Side-chain substitutions in a minibinder against inosine-5'-monophosphate dehydrogenase

The target is inosine-5'-monophosphate dehydrogenase from Sulfuracidifex, possibly a single domain of it.

Target sequence: MIMDVGELIKREPVKVAPDSSIREACVIMKREGVGSLLVESGGNPVGFFTERDVINAIANGISLDEKVSSVMTQGVVTIQADKDVSEAILLMNNEGIRHLVVVDGQGKVIGVISMREAAWALNSMTLDSSVW

Starting binder sequence: SEEGRRRRERRRRLLKRAFRIVREFYRRGREEEEANGGVATPAMEKEFDILFGELALVLKLMKENAAEEAAAQ

The two are predicted to dock like this:
């Protein structure tokens, strides 16, 4: 049985506003123990801010007082919660992205999943040959 | 039929390959938690990206093989 993406959601996504500083975002990531933040404006996901963005900003001489929106990955890709984990993996690979925003049947954001979480989920699944 | 047998054998080989990749994900994830408290190093991130691409390819091939099986019925 292949696990649905919605079954992987264990907590609400850790969020940051687009006009927050890079420094503030780093504090949030450290406090929450996460390597990425969902950037939300007015309740709408507008991008992702990640450890890679911090590394790139520092390498390019960008001040940590600059806004998250100036360096973040613009845009999000969504997946319905009832899609299976294999579909999430294929979507992330096809789009060249590492995170997906998970939405319910009403389009409401219920979580975020990473490539690592998706791959780990396959190990807990029964890989039934009839499914594949 | 011969084609059906070949598709089942191919599916078994692909599943075994996928399982090996997923087990490697688990092994590296455990090393990360034990060594770094769950923080991936840049080298570990690159290794995860490579394994993820390999996993995605295997899953794609499995879906294609399954589609061929369905079409043959």
């Amino acid at each position: 049985m292949i696990m649905d993406v919605g079954e992987l959601i264990k907590r609400e996504p850790v969020k940051v506003a687009p006009d927050s500083s890079i420094r503030e975002a780093c504090v949030i990531m450290k406090r929450e123990g996460v390597g990425s933040l969902l950037v939300e404006s007015g309740g709408n996901p507008v991008g992702f801010f990640t450890e890679r963005d911090v590394i790139n900003a520092i390498a390019n001489g960008i001040s940590l007082d600059e806004k998250v929106s100036s360096v973040m990955t613009q845009g999000v890709v969504t997946i319905q919660a009832d899609k299976d984990v294999s579909e999430a993996i294929l979507l992330m690979n096809n789009e060249g992205i590492r995170h997906l925003v998970v939405v319910d049947g009403q389009g409401k954001v219920i979580g975020v999943i990473s490539m690592r979480e998706a791959a780990w989920a396959l190990n807990s699944m029964t890989l039934d040959s009839s499914v594949w | 039929s011969e084609e059906g047998r070949r598709r089942r054998e191919r599916r078994r080989r692909l599943l075994k390959r996928a399982f090996r990749i997923v087990r490697e994900f688990y092994r590296r994830g455990r090393e990360e938690e034990e060594a770094n408290g769950g923080v991936a190093t840049p080298a570990m991130e690159k290794e995860f990206d490579i394994l993820f691409g390999e996993l995605a390819l295997v899953l794609k091939l499995m879906k294609e093989n399954a589609a061929e099986e369905a079409a043959a019925q």

All structures and binding effects described here are computed predictions, not experimental measurements.

The first candidate introduces L15I and L59D into the starting design, where L15 rests against target S129 and W132, and L59 against target S86, I89, L122 and W132. In their presence, predicted binding appears greatly diminished. No reliable pose emerges. Burying a carboxylate among mostly nonpolar side chains is a plausible cause, although L15I may contribute.

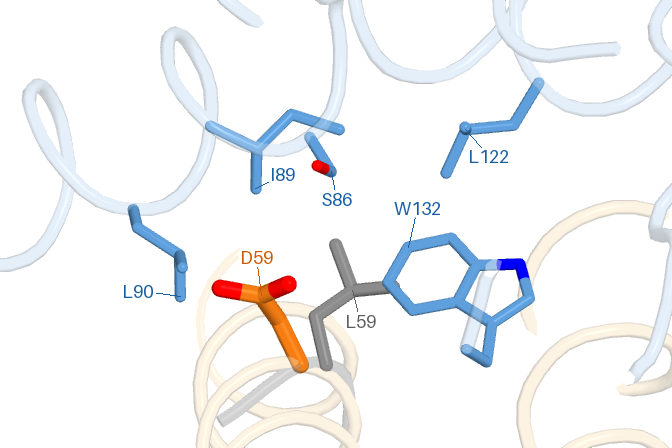
L59D, overlaid on the starting pose near target I89, L122 and W132, with the old side chain gray, the new one orange and target residues blue. Only one of the repeated predictions is pictured each time, with dashes for its possible hydrogen bonds; the text follows the consensus of the predictions, so the two can differ.

The next candidate combines R23L and F25L in the first helix. R23 grazes target N123, while F25 lies against target A119 and makes a backbone hydrogen bond to W120. Computationally, this binder performs comparably to the starting design, which remains the current lead. L23 and L25 only brush N123 and A119, respectively. Binder F48 gains contact with target M115, perhaps offsetting the lost ring.

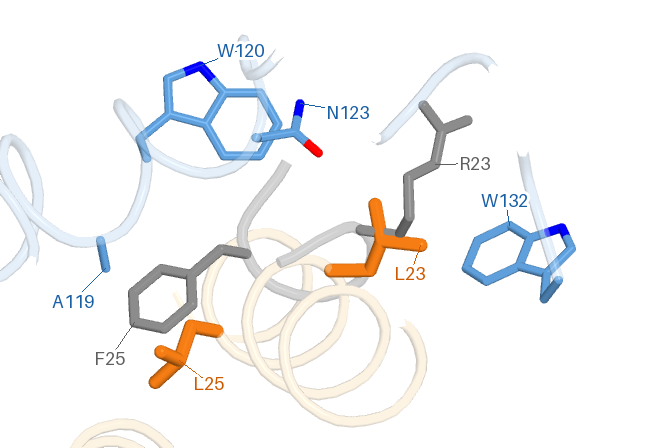
F25L and R23L near target A119, W120 and N123.

D49E lengthens a second-helix side chain that forms a salt bridge with target R98. Its predicted consequence is that binding holds, and the lead is unchanged. E49 reaches both target R52 and R98, so either acid seems to suit this basic patch, and the added bridge brings no evident gain.

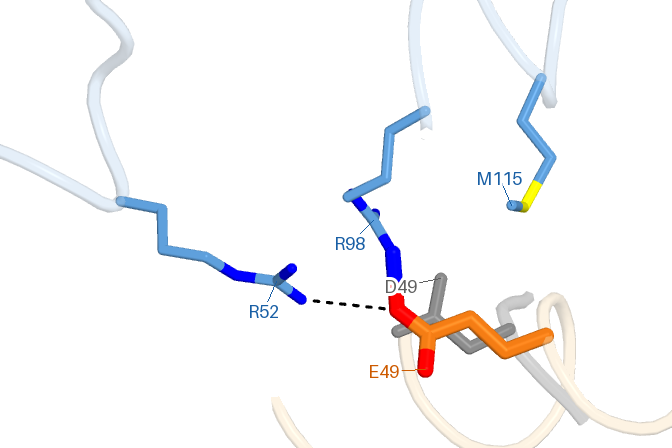
D49E with target R52 and R98.

F19L and L59V are tried together. F19 has no persistent target contact, whereas L59 sits against target S86, I89, L122 and W132. With these substitutions, modelled binding appears enhanced, and the candidate becomes the current lead. L19 meets target N123, and V59 lies against S86, I89 and L90. Binder V22 and F25 gain packing on target A119 and M115, respectively, and binder K63 hydrogen-bonds to target S86. Smaller nonpolar side chains may let both helices settle more closely, but neither substitution can be credited alone.

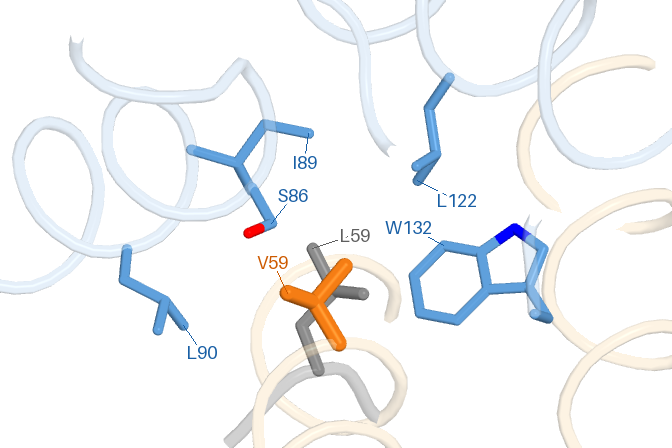
L59V with target S86, I89, L90, L122 and W132.

L19Y and E45V replace the leucine against target N123 and a glutamate paired with target R52. Computationally, the candidate binds about as well as the current lead, which is retained. Y19 shifts to target T126 and L127, V45 only grazes R98, and binder L15 gains contact with target S129. The new packing may compensate for the lost salt bridge, or that bridge may matter little.

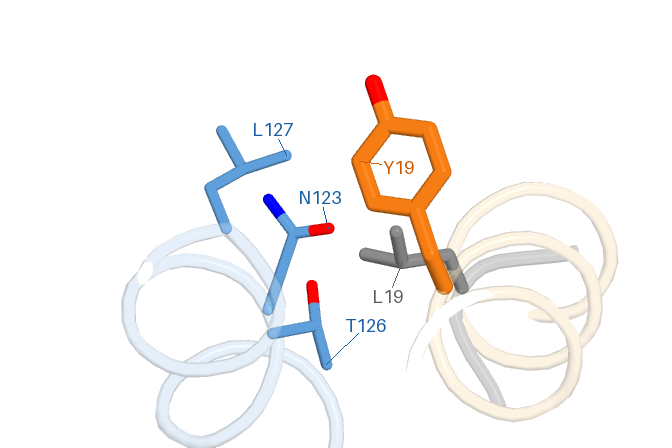
L19Y with target N123, T126 and L127.

Y26L and D49N alter a ring resting on target W120 and the acid paired with target R98. The predicted consequence is that binding holds, so neither is kept. L26 contacts W120 and N123, while N49 merely brushes R98 and M115. Binder V22 and L55 lose target A119, but binder L15 gains target S129 and binder E33 pairs with target R116. These gains and losses may roughly cancel.

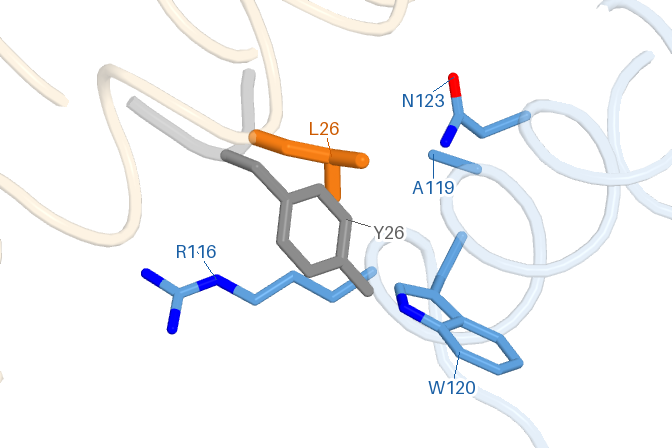
Y26L with target R116, W120 and N123.

A40L changes a loop residue whose backbone hydrogen-bonds to target R52, and F52W enlarges the binder ring lying among target I89, M92, N93 and M115. In their presence, predicted binding appears sharply diminished. L40 makes no lasting contact, while W52 keeps the same neighbors as the phenylalanine. The indole may fit this hydrophobic pocket poorly, or the lost loop bond may be responsible.

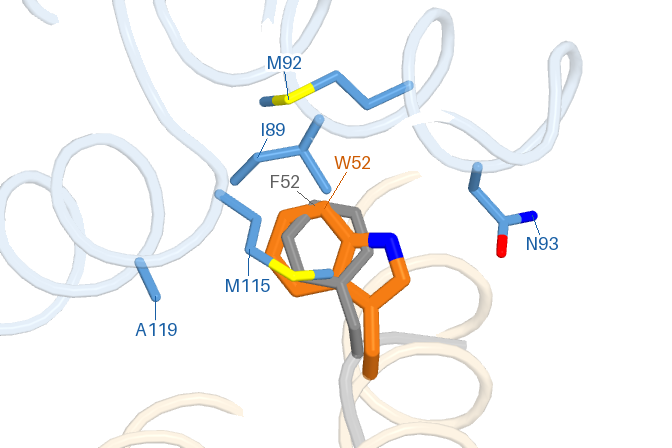
F52W among target I89, M92, N93 and M115.

E45A and K60I replace the glutamate paired with target R52 and a lysine that lightly touches target L90. Computationally, this binder compares unfavorably with the current lead. A45 only skims R98, and I60 packs against L90 while binder V59 loses target I89. Since the candidate with E45V gave up the same salt bridge without an evident penalty, disturbed packing near position 60 is a possible cause, though an unproven one.

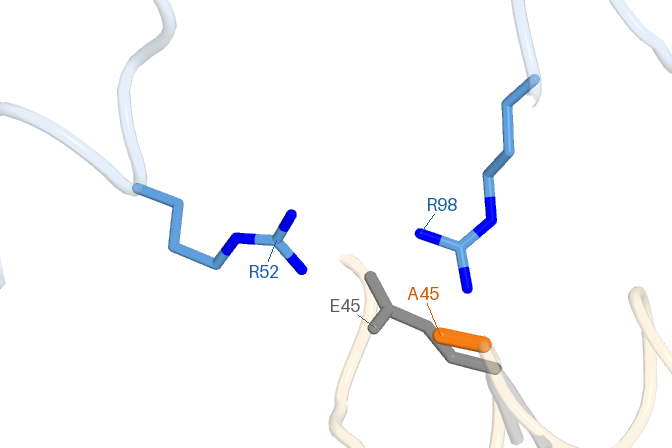
E45A with target R52 and R98.

E32D shortens an acid paired with target R116, and the accompanying M62T replaces a methionine with no stable target contact in the current lead. The predicted consequence is that binding worsens. D32 keeps the salt bridge, T62 meets target W132, and binder E45 pairs with target R98. However, binder V22, F25 and V59 lose target A119, M115 and I89, respectively, suggesting that looser packing outweighs the gains.

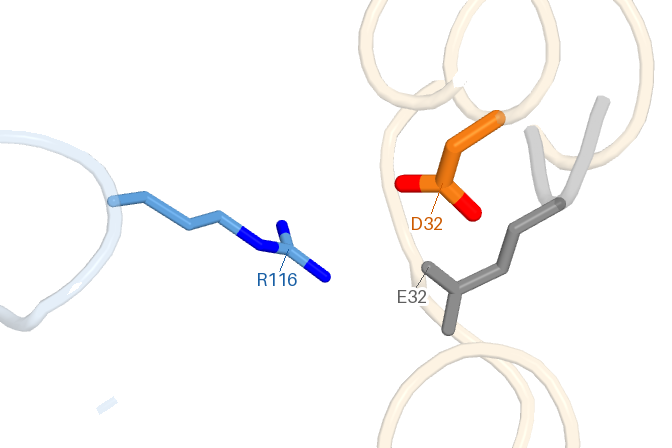
E32D with target R116.

R11V changes a residue without steady target contact, while F52Y adds a hydroxyl to the ring among target I89, M92, N93 and M115. With this pair, modelled binding appears much diminished. Y52 contacts R98 and M115, having left I89, M92 and N93, and binder F25 and L55 also lose some of their contacts. The hydroxyl may be difficult to bury, driving the ring from its pocket.

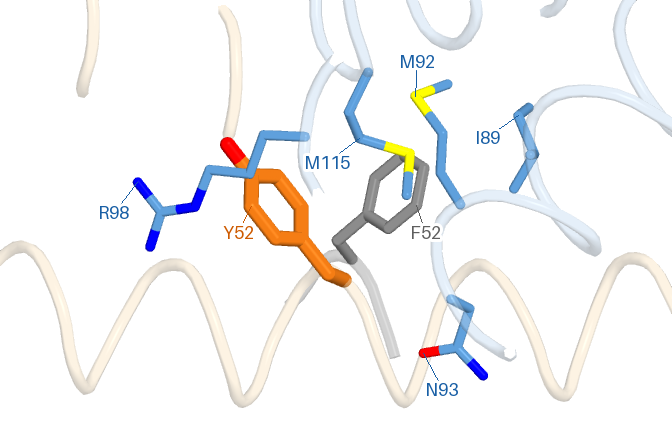
F52Y with target I89, M92, N93, R98 and M115.

F25L and F52L exchange two rings for leucines. In the current lead, F25 lies against target M115 and R116, and F52 occupies the pocket beside target I89 and M92. Computationally, the candidate binds far less favorably than the lead. It adopts no dependable pose. F25L was tolerated in an earlier background, so an underfilled pocket at position 52 is the likelier explanation.

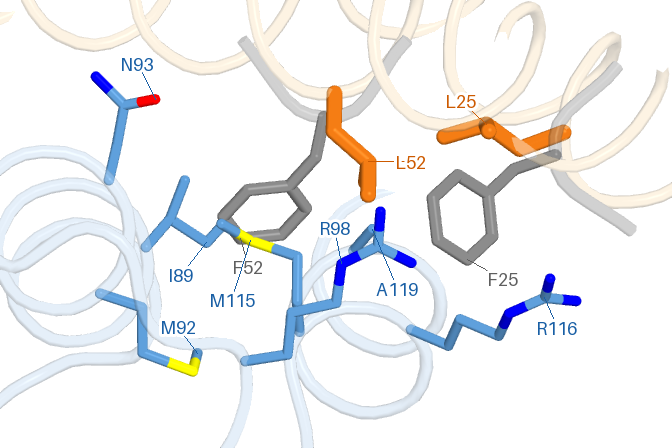
F52L and F25L near target I89, M92, M115 and R116.

E45N replaces the acid paired with target R52 by a neutral amide. Binding is predicted to hold, and the lead stays as it is. N45 hydrogen-bonds to target R52 and R98, including a backbone bond to R98, against which it also packs. Hydrogen bonding can apparently stand in for charge here.

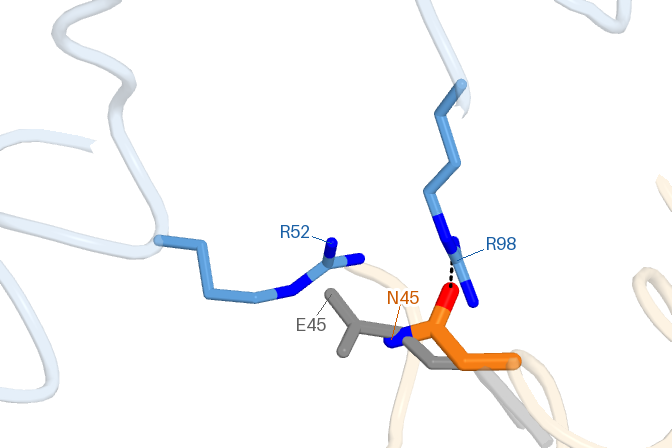
E45N with target R52 and R98.

P42W replaces a second-helix proline that grazes target R52, and F52Y again alters the binder ring among target I89, M92, N93 and M115. In their presence, predicted binding appears severely diminished. No credible pose is found. The bulky tryptophan may interfere, but the tyrosine shared with the R11V candidate is a more consistent explanation.

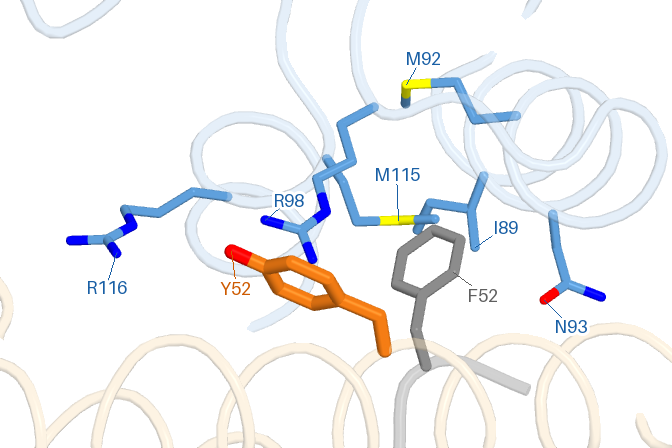
F52Y near target I89, M92, N93 and M115.

F48L replaces a ring that only brushes target M115 and R116, and M62V replaces the methionine lacking a stable contact. Computationally, this binder compares favorably with the current lead and takes its place. L48 has no lasting target contact, but V62 packs against target W132, as does binder V59, which leaves I89. Binder V22 gains target L122, and binder E33 takes over from E32 in pairing with target R116. A nonpolar valine may suit the tryptophan, but T62 also reached it in a weaker candidate, and removing the F48 ring could matter as much.

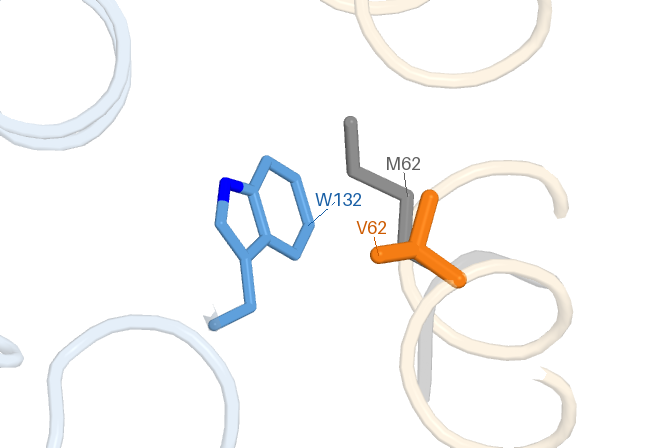
M62V with target W132.

D49Q removes the charge from the binder residue paired with target R98. The predicted consequence is that binding worsens. Q49 scarcely reaches R98, and binder E45 loses its packing against target R52. Together with the tolerated D49E, this suggests that an acid is preferred. The preference seems conditional, since D49N carried no net cost alongside Y26L in an earlier lead.

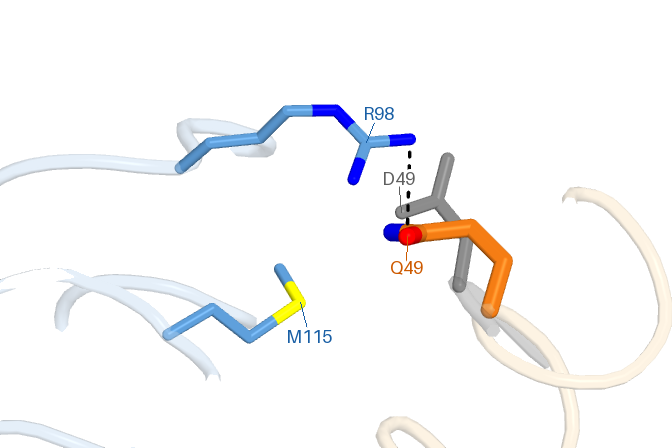
D49Q with target R98 and M115.

Y26E places an acid where the binder's tyrosine rests on target W120. In its presence, modelled binding appears enhanced, and the candidate becomes the current lead. E26 still packs against W120 and adds a salt bridge to target R116. Glutamate probably suits the site because its methylene groups preserve contact with the indole while its carboxylate reaches the arginine, a pairing neither tyrosine nor leucine offers.

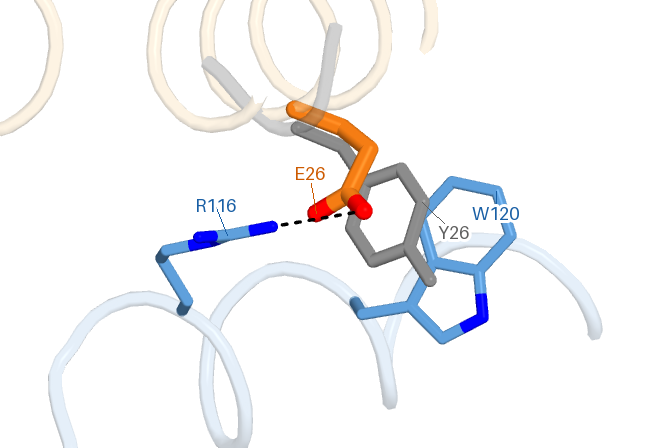
Y26E with target R116 and W120.

F52Y is next made alone, at the binder ring among target I89, M92, N93 and M115. Computationally, the candidate binds far less favorably than the current lead. Y52 again shifts to R98 and M115, while binder V22 loses target W120 and L122, and binder F25 loses M115. The added hydroxyl is thus sufficient for the predicted loss, probably because the pocket cannot accommodate it and the displacement spreads to the other helix.

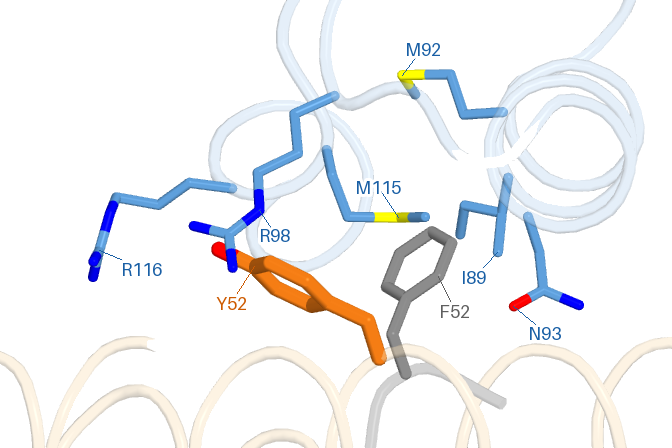
F52Y with target I89, M92, N93, R98 and M115.

The best design overall carries F19L, Y26E, F48L, L59V and M62V. It has a confidently modelled interface and is predicted to bind far better than the starting design.

Final binder sequence: SEEGRRRRERRRRLLKRALRIVREFERRGREEEEANGGVATPAMEKELDILFGELALVVKLVKENAAEEAAAQ

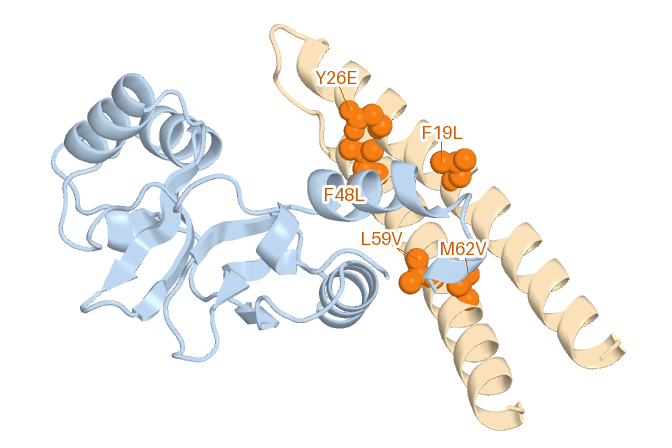
The final complex, with the target pale blue, the binder pale orange and the substituted side chains as orange spheres.

The predictions favor, above all, phenylalanine at binder position 52, among target I89, M92, N93 and M115. Every candidate with tyrosine, tryptophan or leucine there fares much worse, although only tyrosine is tested alone. Around it, they favor nonpolar packing by binder L15, L19, V22, F25 and L55 along the target surface from M115 to W132. Compact valines suit binder position 59, against target S86 and L90, and position 62, against W132, though each arrives with a partner substitution. An aromatic ring appears unnecessary at binder positions 19 and 48.

At the edges, the predictions favor acids facing the target's arginines: binder E26 and E33 toward R116, and an acid at position 49 toward R98. Binder position 45 accepts either glutamate or asparagine beside target R52 and R98, and binder K63 complements target D84 and S86. The changes to avoid are a hydroxyl or a different size at position 52, glutamine at 49, and probably a charge at 59.